User: The target is an ACT domain-containing protein from Thermoplasmata, possibly just one domain of it, and the binder is a nanobody.

Target sequence: MMLQPTCHLKEVAPQMNWGVVEIVPVDASMPGILASVSSIIAKAKISIRQAIVDDFRLSKEPRLFIVTEKPLPGSMISRIRQSKGVKAVISY

Starting nanobody: QVQLQESGGGLVQPGGSLRLSCAASGSVSSNAIWGWYRQAPGKQREPVAISLSGSNTDYAEPVKGRFTISRDNAQNKVYLQMNSLKPEDTAVYYCWLYQFSQRRASWGQGTQVTVSS

Predicted complex (target, then binder):
Amino acid sequence: MMLQPTCHLKEVAPQMNWGVVEIVPVDASMPGILASVSSIIAKAKISIRQAIVDDFRLSKEPRLFIVTEKPLPGSMISRIRQSKGVKAVISY
Amino acid sequence: QVQLQESGGGLVQPGGSLRLSCAASGSVSSNAIWGWYRQAPGKQREPVAISLSGSNTDYAEPVKGRFTISRDNAQNKVYLQMNSLKPEDTAVYYCWLYQFSQRRASWGQGTQVTVSS
């Protein structure tokens, strides 16, 4: 019997055909990270549905979440990962 | 952590309307994603309507123009107004909630909607 799973955004996003990326900044106080990332996504003509900084209960490692209308290509994920101030990118 | 309770389901004739409500117990962030899924007998659970923050909504094609999701962040509630109901809308409707700070979703126990003459 399968245990009652914890539903994560990782499970929901494919059902909705969203792209979801979680960005870990090198320095959360550094300005401009959201602008740089959203510019990359916008140039590909992909709509951003929501962008969120979720620092509640996680203020030690604040992150930026971006929900897009469709999954982001791997090449775009790589470009985002190479952006100034980005330490890591987790895509769903 | 957060518990969800749906209400408002029932038996309705084709062409009728129902309004589902879902209330969350506990703390809910205003940037949370709320939604409704449904599961008909013998079918997989499917998304119906999603409410993102900032008045962003997304609907499954079969319900566009007939169903409207809305949220009340102050009362920790989400609603689903279902108009022009059809027999194929018969299903158990589940509320769900995703909170980014906790990276987890919560599901309600479901409310039955039956559209039949």

What is the site like?

Expert: It combines hydrophobic target residues, including Leu9, Met16, Trp18, Ile52 and Phe65, with polar ones such as Glu22, Arg49 and Gln50. Every structure and binding verdict here comes from computation, not experiment. Numbering is sequential along each chain, with no antibody scheme.

User: Call the best design so far the parent. Its CDR3 Tyr98 rests against target His8 and Leu9. Would Y98R be worth keeping?

Expert: No, predicted binding declines, and the candidate has no reliable pose. A flexible, charged arginine is probably a poor substitute for a ring beside a leucine.

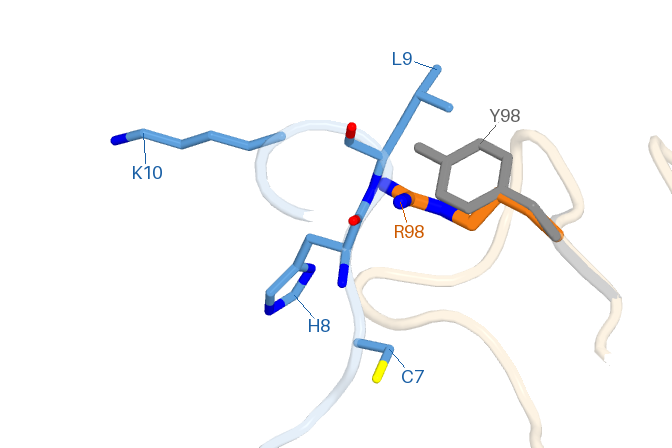
Y98R is overlaid on the parent's pose, with the old side chain gray, the new one orange, and target residues including His8 and Leu9 blue. Dashes in these pictures mark polar contacts in a single prediction; a bond that most other predictions lack is treated as absent in the text.

User: In CDR1, Asn31 touches target Ile52 and hydrogen-bonds through its backbone to target Gln50. In CDR2, Ile50 lies against target Met16 and Trp18. Do N31R and I50V compromise binding?

Expert: No, the candidate roughly matches the parent in predicted binding, so the parent stays. Both positions keep their contacts, plausibly because a backbone bond needs no particular side chain and valine is still hydrophobic.

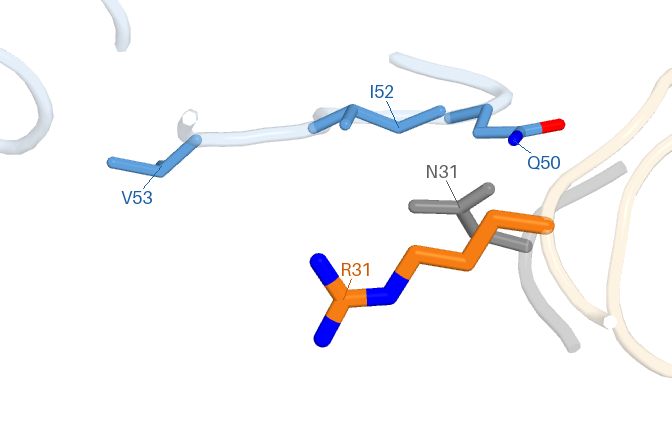
N31R is shown with target Gln50, Ile52 and Val53.

User: CDR2 Ser53 hydrogen-bonds to target Gln50, while CDR3 Phe100 sits among target Leu9, Ile52, Phe65 and Val67. Do S53D and F100M help or hurt?

Expert: They hurt predicted binding, and the nanobody's placement becomes uncertain. Methionine may fill the hydrophobic patch less well, or aspartate may upset the hydrogen bonding; the two effects cannot be separated.

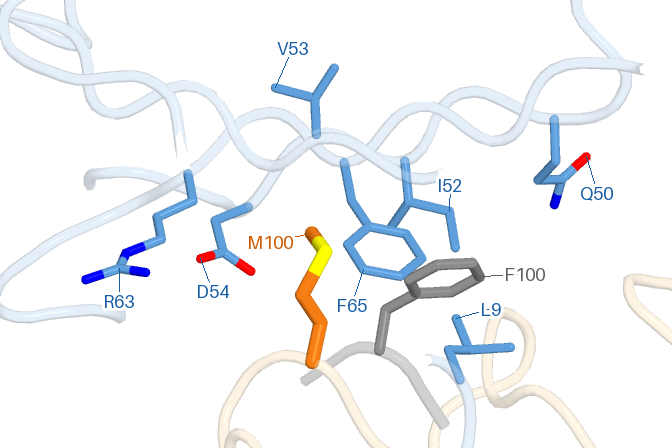
F100M is shown with target Leu9, Ile52 and Phe65.

User: CDR2 Leu52 touches target Trp18, Arg49 and Gln50. CDR3 Arg103 has a salt bridge to target Glu22 and a backbone bond to target His8, and meets target Phe65 near the like-charged Arg63. Are L52Y and R103W worth adopting?

Expert: Not especially; modelled binding barely changes, and neither is kept. Tyr52 retains the leucine's contacts and adds a hydrogen bond to target Trp18. Trp103 lies against target Arg57, Phe65 and Tyr92 but gives up the salt bridge and backbone bond. Gains and losses may cancel.

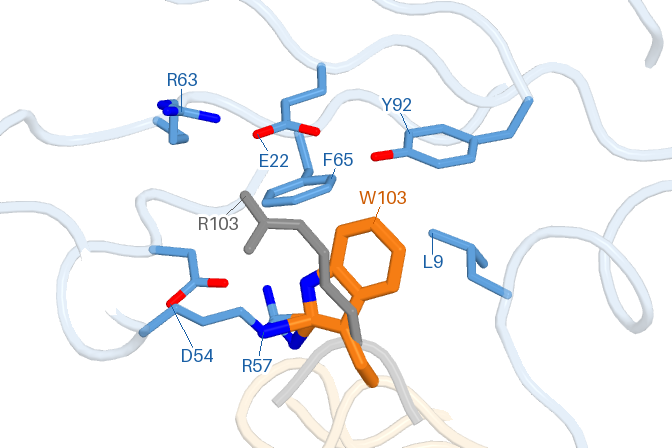
R103W is shown with target Glu22, Arg57, Phe65 and Tyr92.

User: CDR2 Asn56 hydrogen-bonds to the backbone of target Arg49. Does N56D compromise binding?

Expert: No, it is a predicted improvement, and this candidate becomes the parent. Asp56 forms a salt bridge with that arginine. Aspartate is nearly the same size as asparagine, so the likely benefit is a complementary charge with no extra bulk.

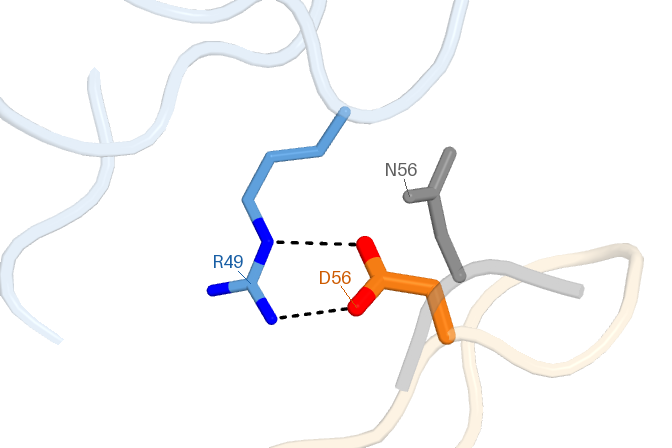
N56D is shown with target Arg49.

User: Binder Asn31 still contacts target Gln50 and Ile52. Does N31R alone help or hurt?

Expert: It hurts, according to the prediction. Arg31 keeps the same backbone bond and packing, so the contacts do not explain the decline.

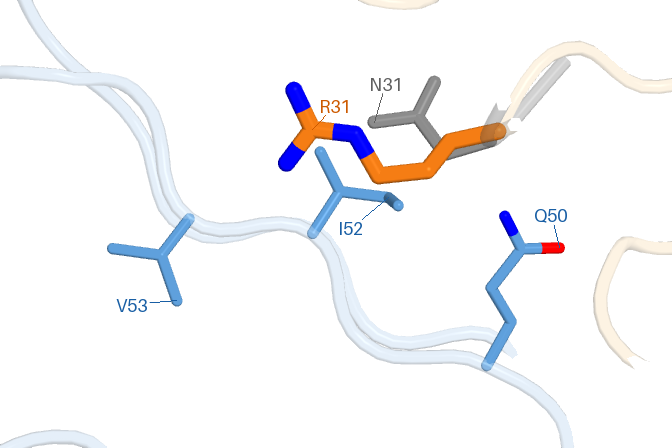
N31R appears beside target Gln50, Ile52 and Val53.

User: Binder Ser53 bonds to target Gln50, and binder Tyr98 leans on target Leu9. Would S53D with Y98N be worth keeping?

Expert: No, predicted binding declines sharply, with no dependable pose. A small, polar asparagine may leave the leucine poorly covered. S53D also appears in an earlier losing pair, however, so either replacement could be responsible.

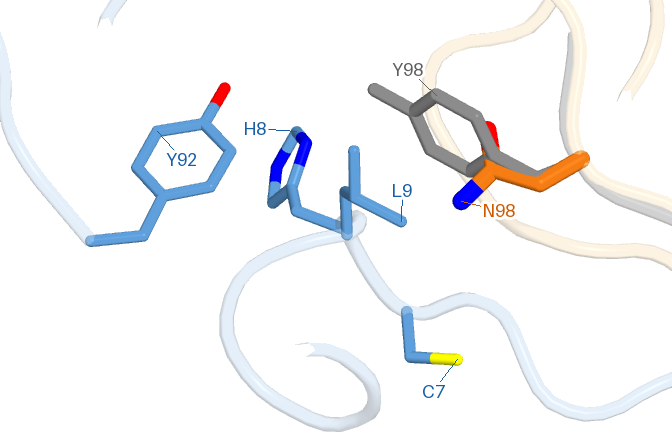
Y98N is overlaid on the parent's pose near target Cys7, His8 and Leu9.

User: Binder Asn31 meets target Gln50 and Ile52, and binder Asp56 pairs with target Arg49. Do N31R and D56N together compromise binding?

Expert: Yes, they are expected to compromise it, and no trustworthy arrangement emerges. This fits the single replacements: the candidate undoes the favorable aspartate and adds an arginine that is unfavorable alone in this parent.

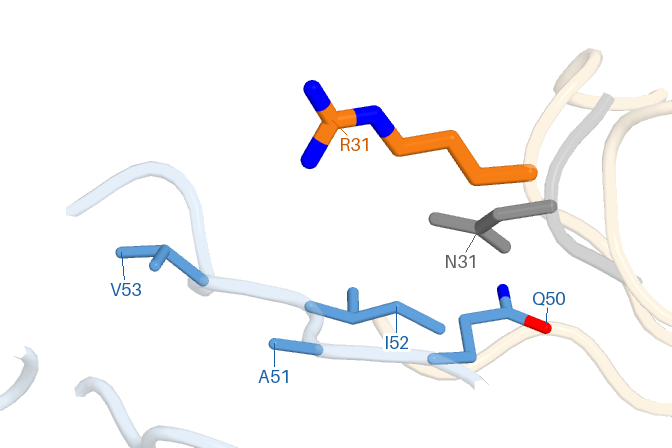
N31R is shown with target Gln50, Ala51, Ile52 and Val53.

User: In this parent, Arg103 forms a salt bridge with target Glu22 and lies against target Arg63. Does R103P help or hurt?

Expert: It hurts predicted binding badly, leaving the pose unresolved. Proline removes the charge and reach of arginine, restricts the backbone and lacks an amide hydrogen, any of which might unsettle CDR3.

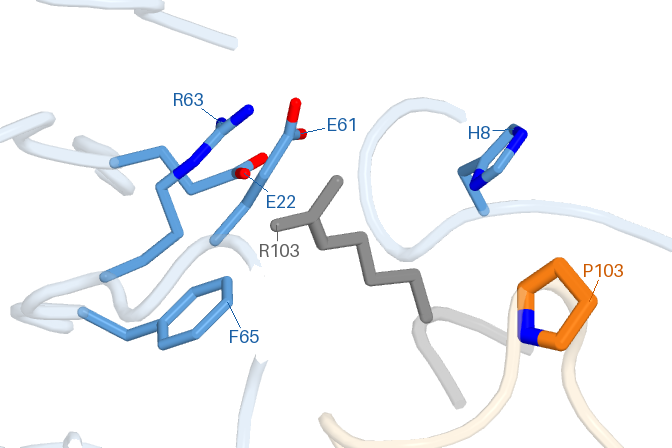
R103P is overlaid on the parent's pose near target Glu22, Arg63 and Phe65.

User: CDR2 Asp58 touches target Met16, hydrogen-bonds to target Trp18 and forms a salt bridge with target Arg49. CDR3 Ala105 only grazes target Cys7. Are D58S and A105S worth adopting?

Expert: No, computed binding declines. Ser58 hardly reaches the aspartate's partners, and Ser105 just brushes target His8. Losing the aspartate's bonds seems the likelier cause, though the pair does not isolate it.

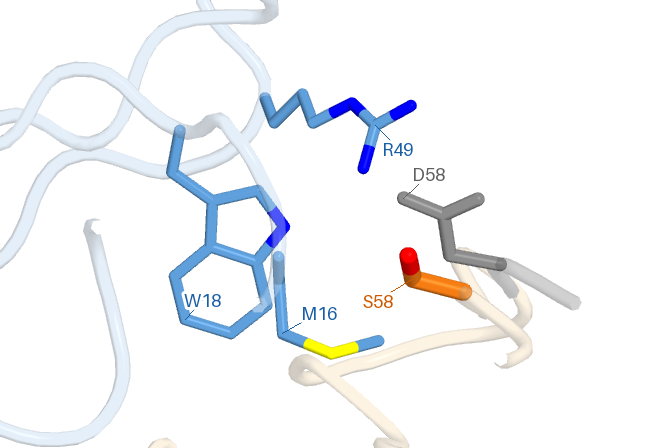
D58S is shown with target Met16, Trp18 and Arg49.

User: Binder Leu52 sits against target Trp18 and Arg49. Does L52H compromise binding?

Expert: Yes, severely in the prediction, which offers no convincing placement. Histidine is more polar than leucine and may cover the tryptophan poorly. A ring as such is probably not the problem, since tyrosine is tolerated here alongside R103W.

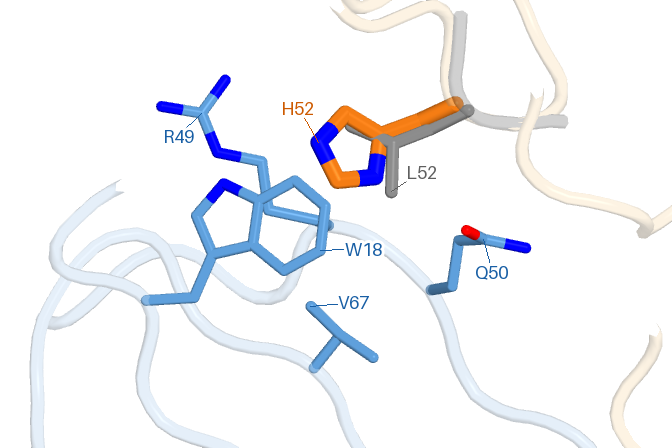
L52H is shown with target Trp18, Arg49 and Gln50.

User: Binder Asp58 engages target Met16, Trp18 and Arg49, while binder Arg103 meets target Glu22 and Arg63. Do D58H and R103Y help or hurt?

Expert: They hurt modelled binding greatly, and the pose is too uncertain to read new contacts from. Each replacement removes a charge used in a salt bridge, which may explain the drop, but their shares are unknown.

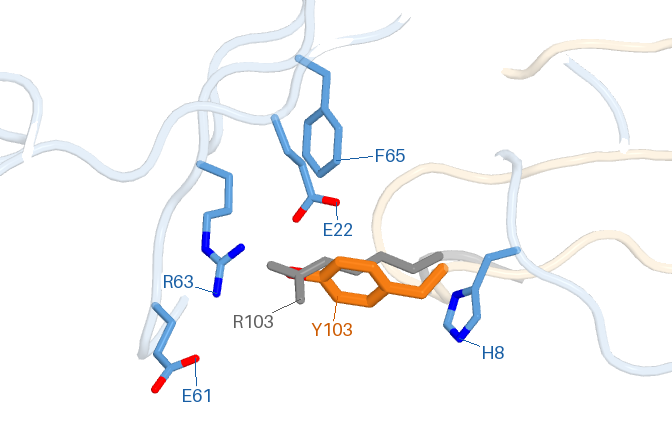
R103Y is overlaid on the parent's pose near target Glu22, Arg63 and Phe65.

User: Neither CDR1 Trp34 nor CDR3 Gln102 touches the target consistently. Would W34M and Q102T be worth keeping?

Expert: Yes, predicted binding improves, and both join Asp56 in the parent. Met34 and Thr102 make no lasting target contact either, so direct contacts give no explanation. An effect on loop shape, from either or both, is possible.

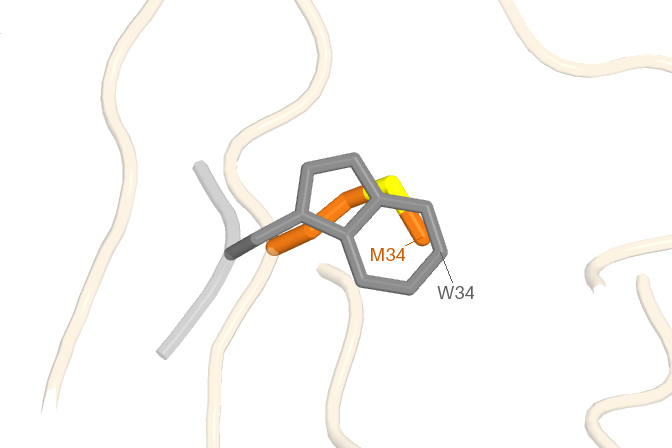
W34M is shown with no target residue near enough to draw.

User: Binder Ile50 and Asp58 both contact target Met16 and Trp18, and the aspartate also pairs with target Arg49. Do I50M and D58Y compromise binding?

Expert: Yes, predicted binding is weaker. Both new side chains still touch Met16 and Trp18, but Tyr58 lacks the aspartate's hydrogen bond and salt bridge, and binder Thr57 loses its backbone bond to target Arg49. Packing alone probably cannot replace that polar network, though Met50 may contribute to the loss.

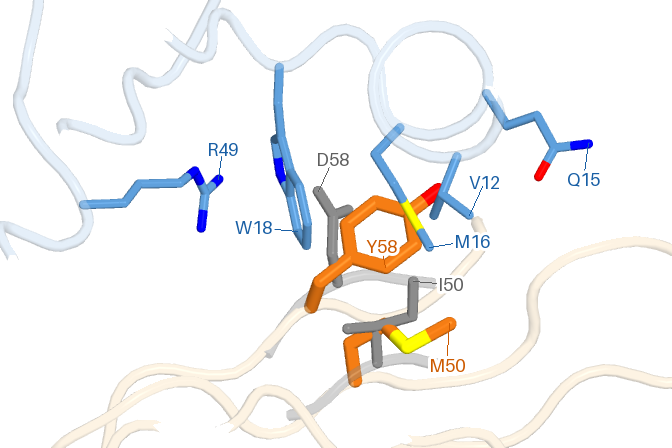
D58Y and I50M are shown with target Met16, Trp18 and Arg49.

User: Binder Arg103 now rests against target Arg63 and Phe65. Does R103I help or hurt?

Expert: It hurts predicted binding heavily, with no credible pose. This parent shows no salt bridge to target Glu22, so losing one is not a sufficient explanation. Isoleucine is shorter and branches near the backbone, which may suit the loop poorly.

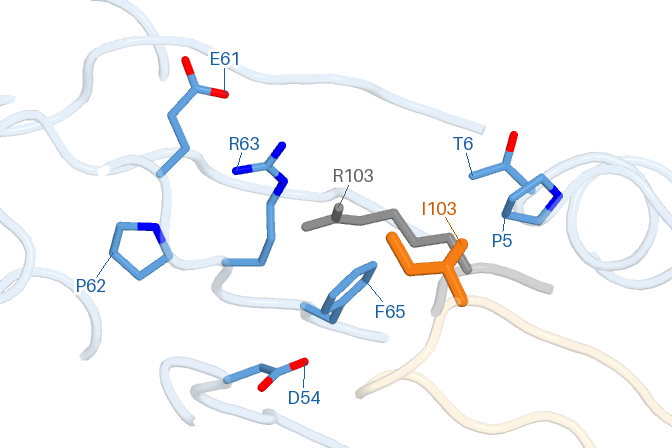
R103I is shown with target Glu61, Arg63 and Phe65.

User: Binder Tyr98 still touches target Leu9. Is Y98L worth adopting?

Expert: Yes, predicted binding improves greatly, and this candidate becomes the parent. Leu98 keeps that contact while the pose shifts. Binder Tyr37 and Trp96 gain packing against target Met16, and binder Ile33 against target Gln50, although binder Asp58 loses some packing and Trp96 its hydrogen bond to target Cys7. A compact hydrophobic side chain may let the surfaces settle together while still covering Leu9, as arginine or asparagine presumably cannot.

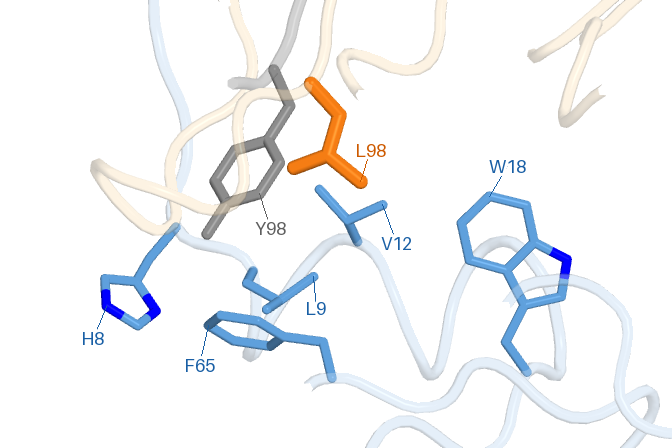
Y98L is shown with target His8, Leu9, Val12 and Trp18.

User: Which design is best overall?

Expert: The one carrying W34M, N56D, Y98L and Q102T. Its predicted binding is far better than the starting nanobody's, and its interface is modelled with confidence.

Final sequence: QVQLQESGGGLVQPGGSLRLSCAASGSVSSNAIMGWYRQAPGKQREPVAISLSGSDTDYAEPVKGRFTISRDNAQNKVYLQMNSLKPEDTAVYYCWLLQFSTRRASWGQGTQVTVSS

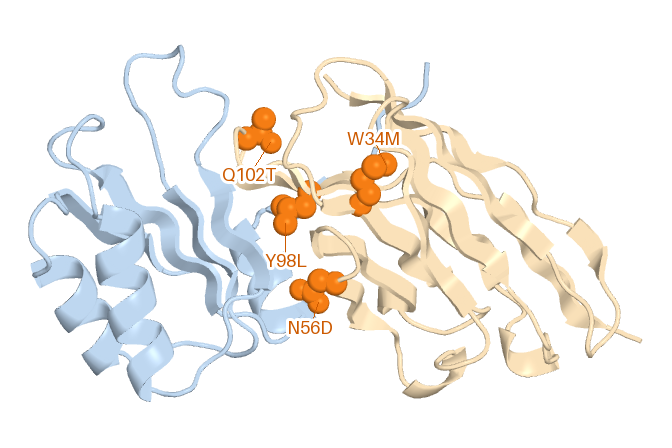
The final complex has the target in pale blue and the binder in pale orange, with side chains that differ from the start as orange spheres.

User: What does this target want from a binder?

Expert: The predictions favor aspartates at binder positions 56 and 58, both pairing with target Arg49, and hydrophobic Ile50 and Leu52 over target Trp18. In CDR3 they favor a compact leucine at 98 against target Leu9, with Phe100 covering the patch around target Ile52 and Phe65. The evidence for 50, 58 and 100 comes only from contacts and paired replacements.

Binder position 103 seems to suit a long or large side chain. Arginine reaches target Glu22 and Phe65 in the final model, and tryptophan is tolerated alongside L52Y. Binder Ala105 and framework Trp107 add backbone bonds to target Cys7 and Pro5, while framework Tyr37 hydrogen-bonds to target Gln15.

The predictions disfavor proline or isoleucine at binder position 103, histidine at 52 and arginine at 98, and arginine at 31 brings no gain. More tentatively, they favor keeping binder Ser53 and Asp58, since every candidate replacing either falls behind its parent.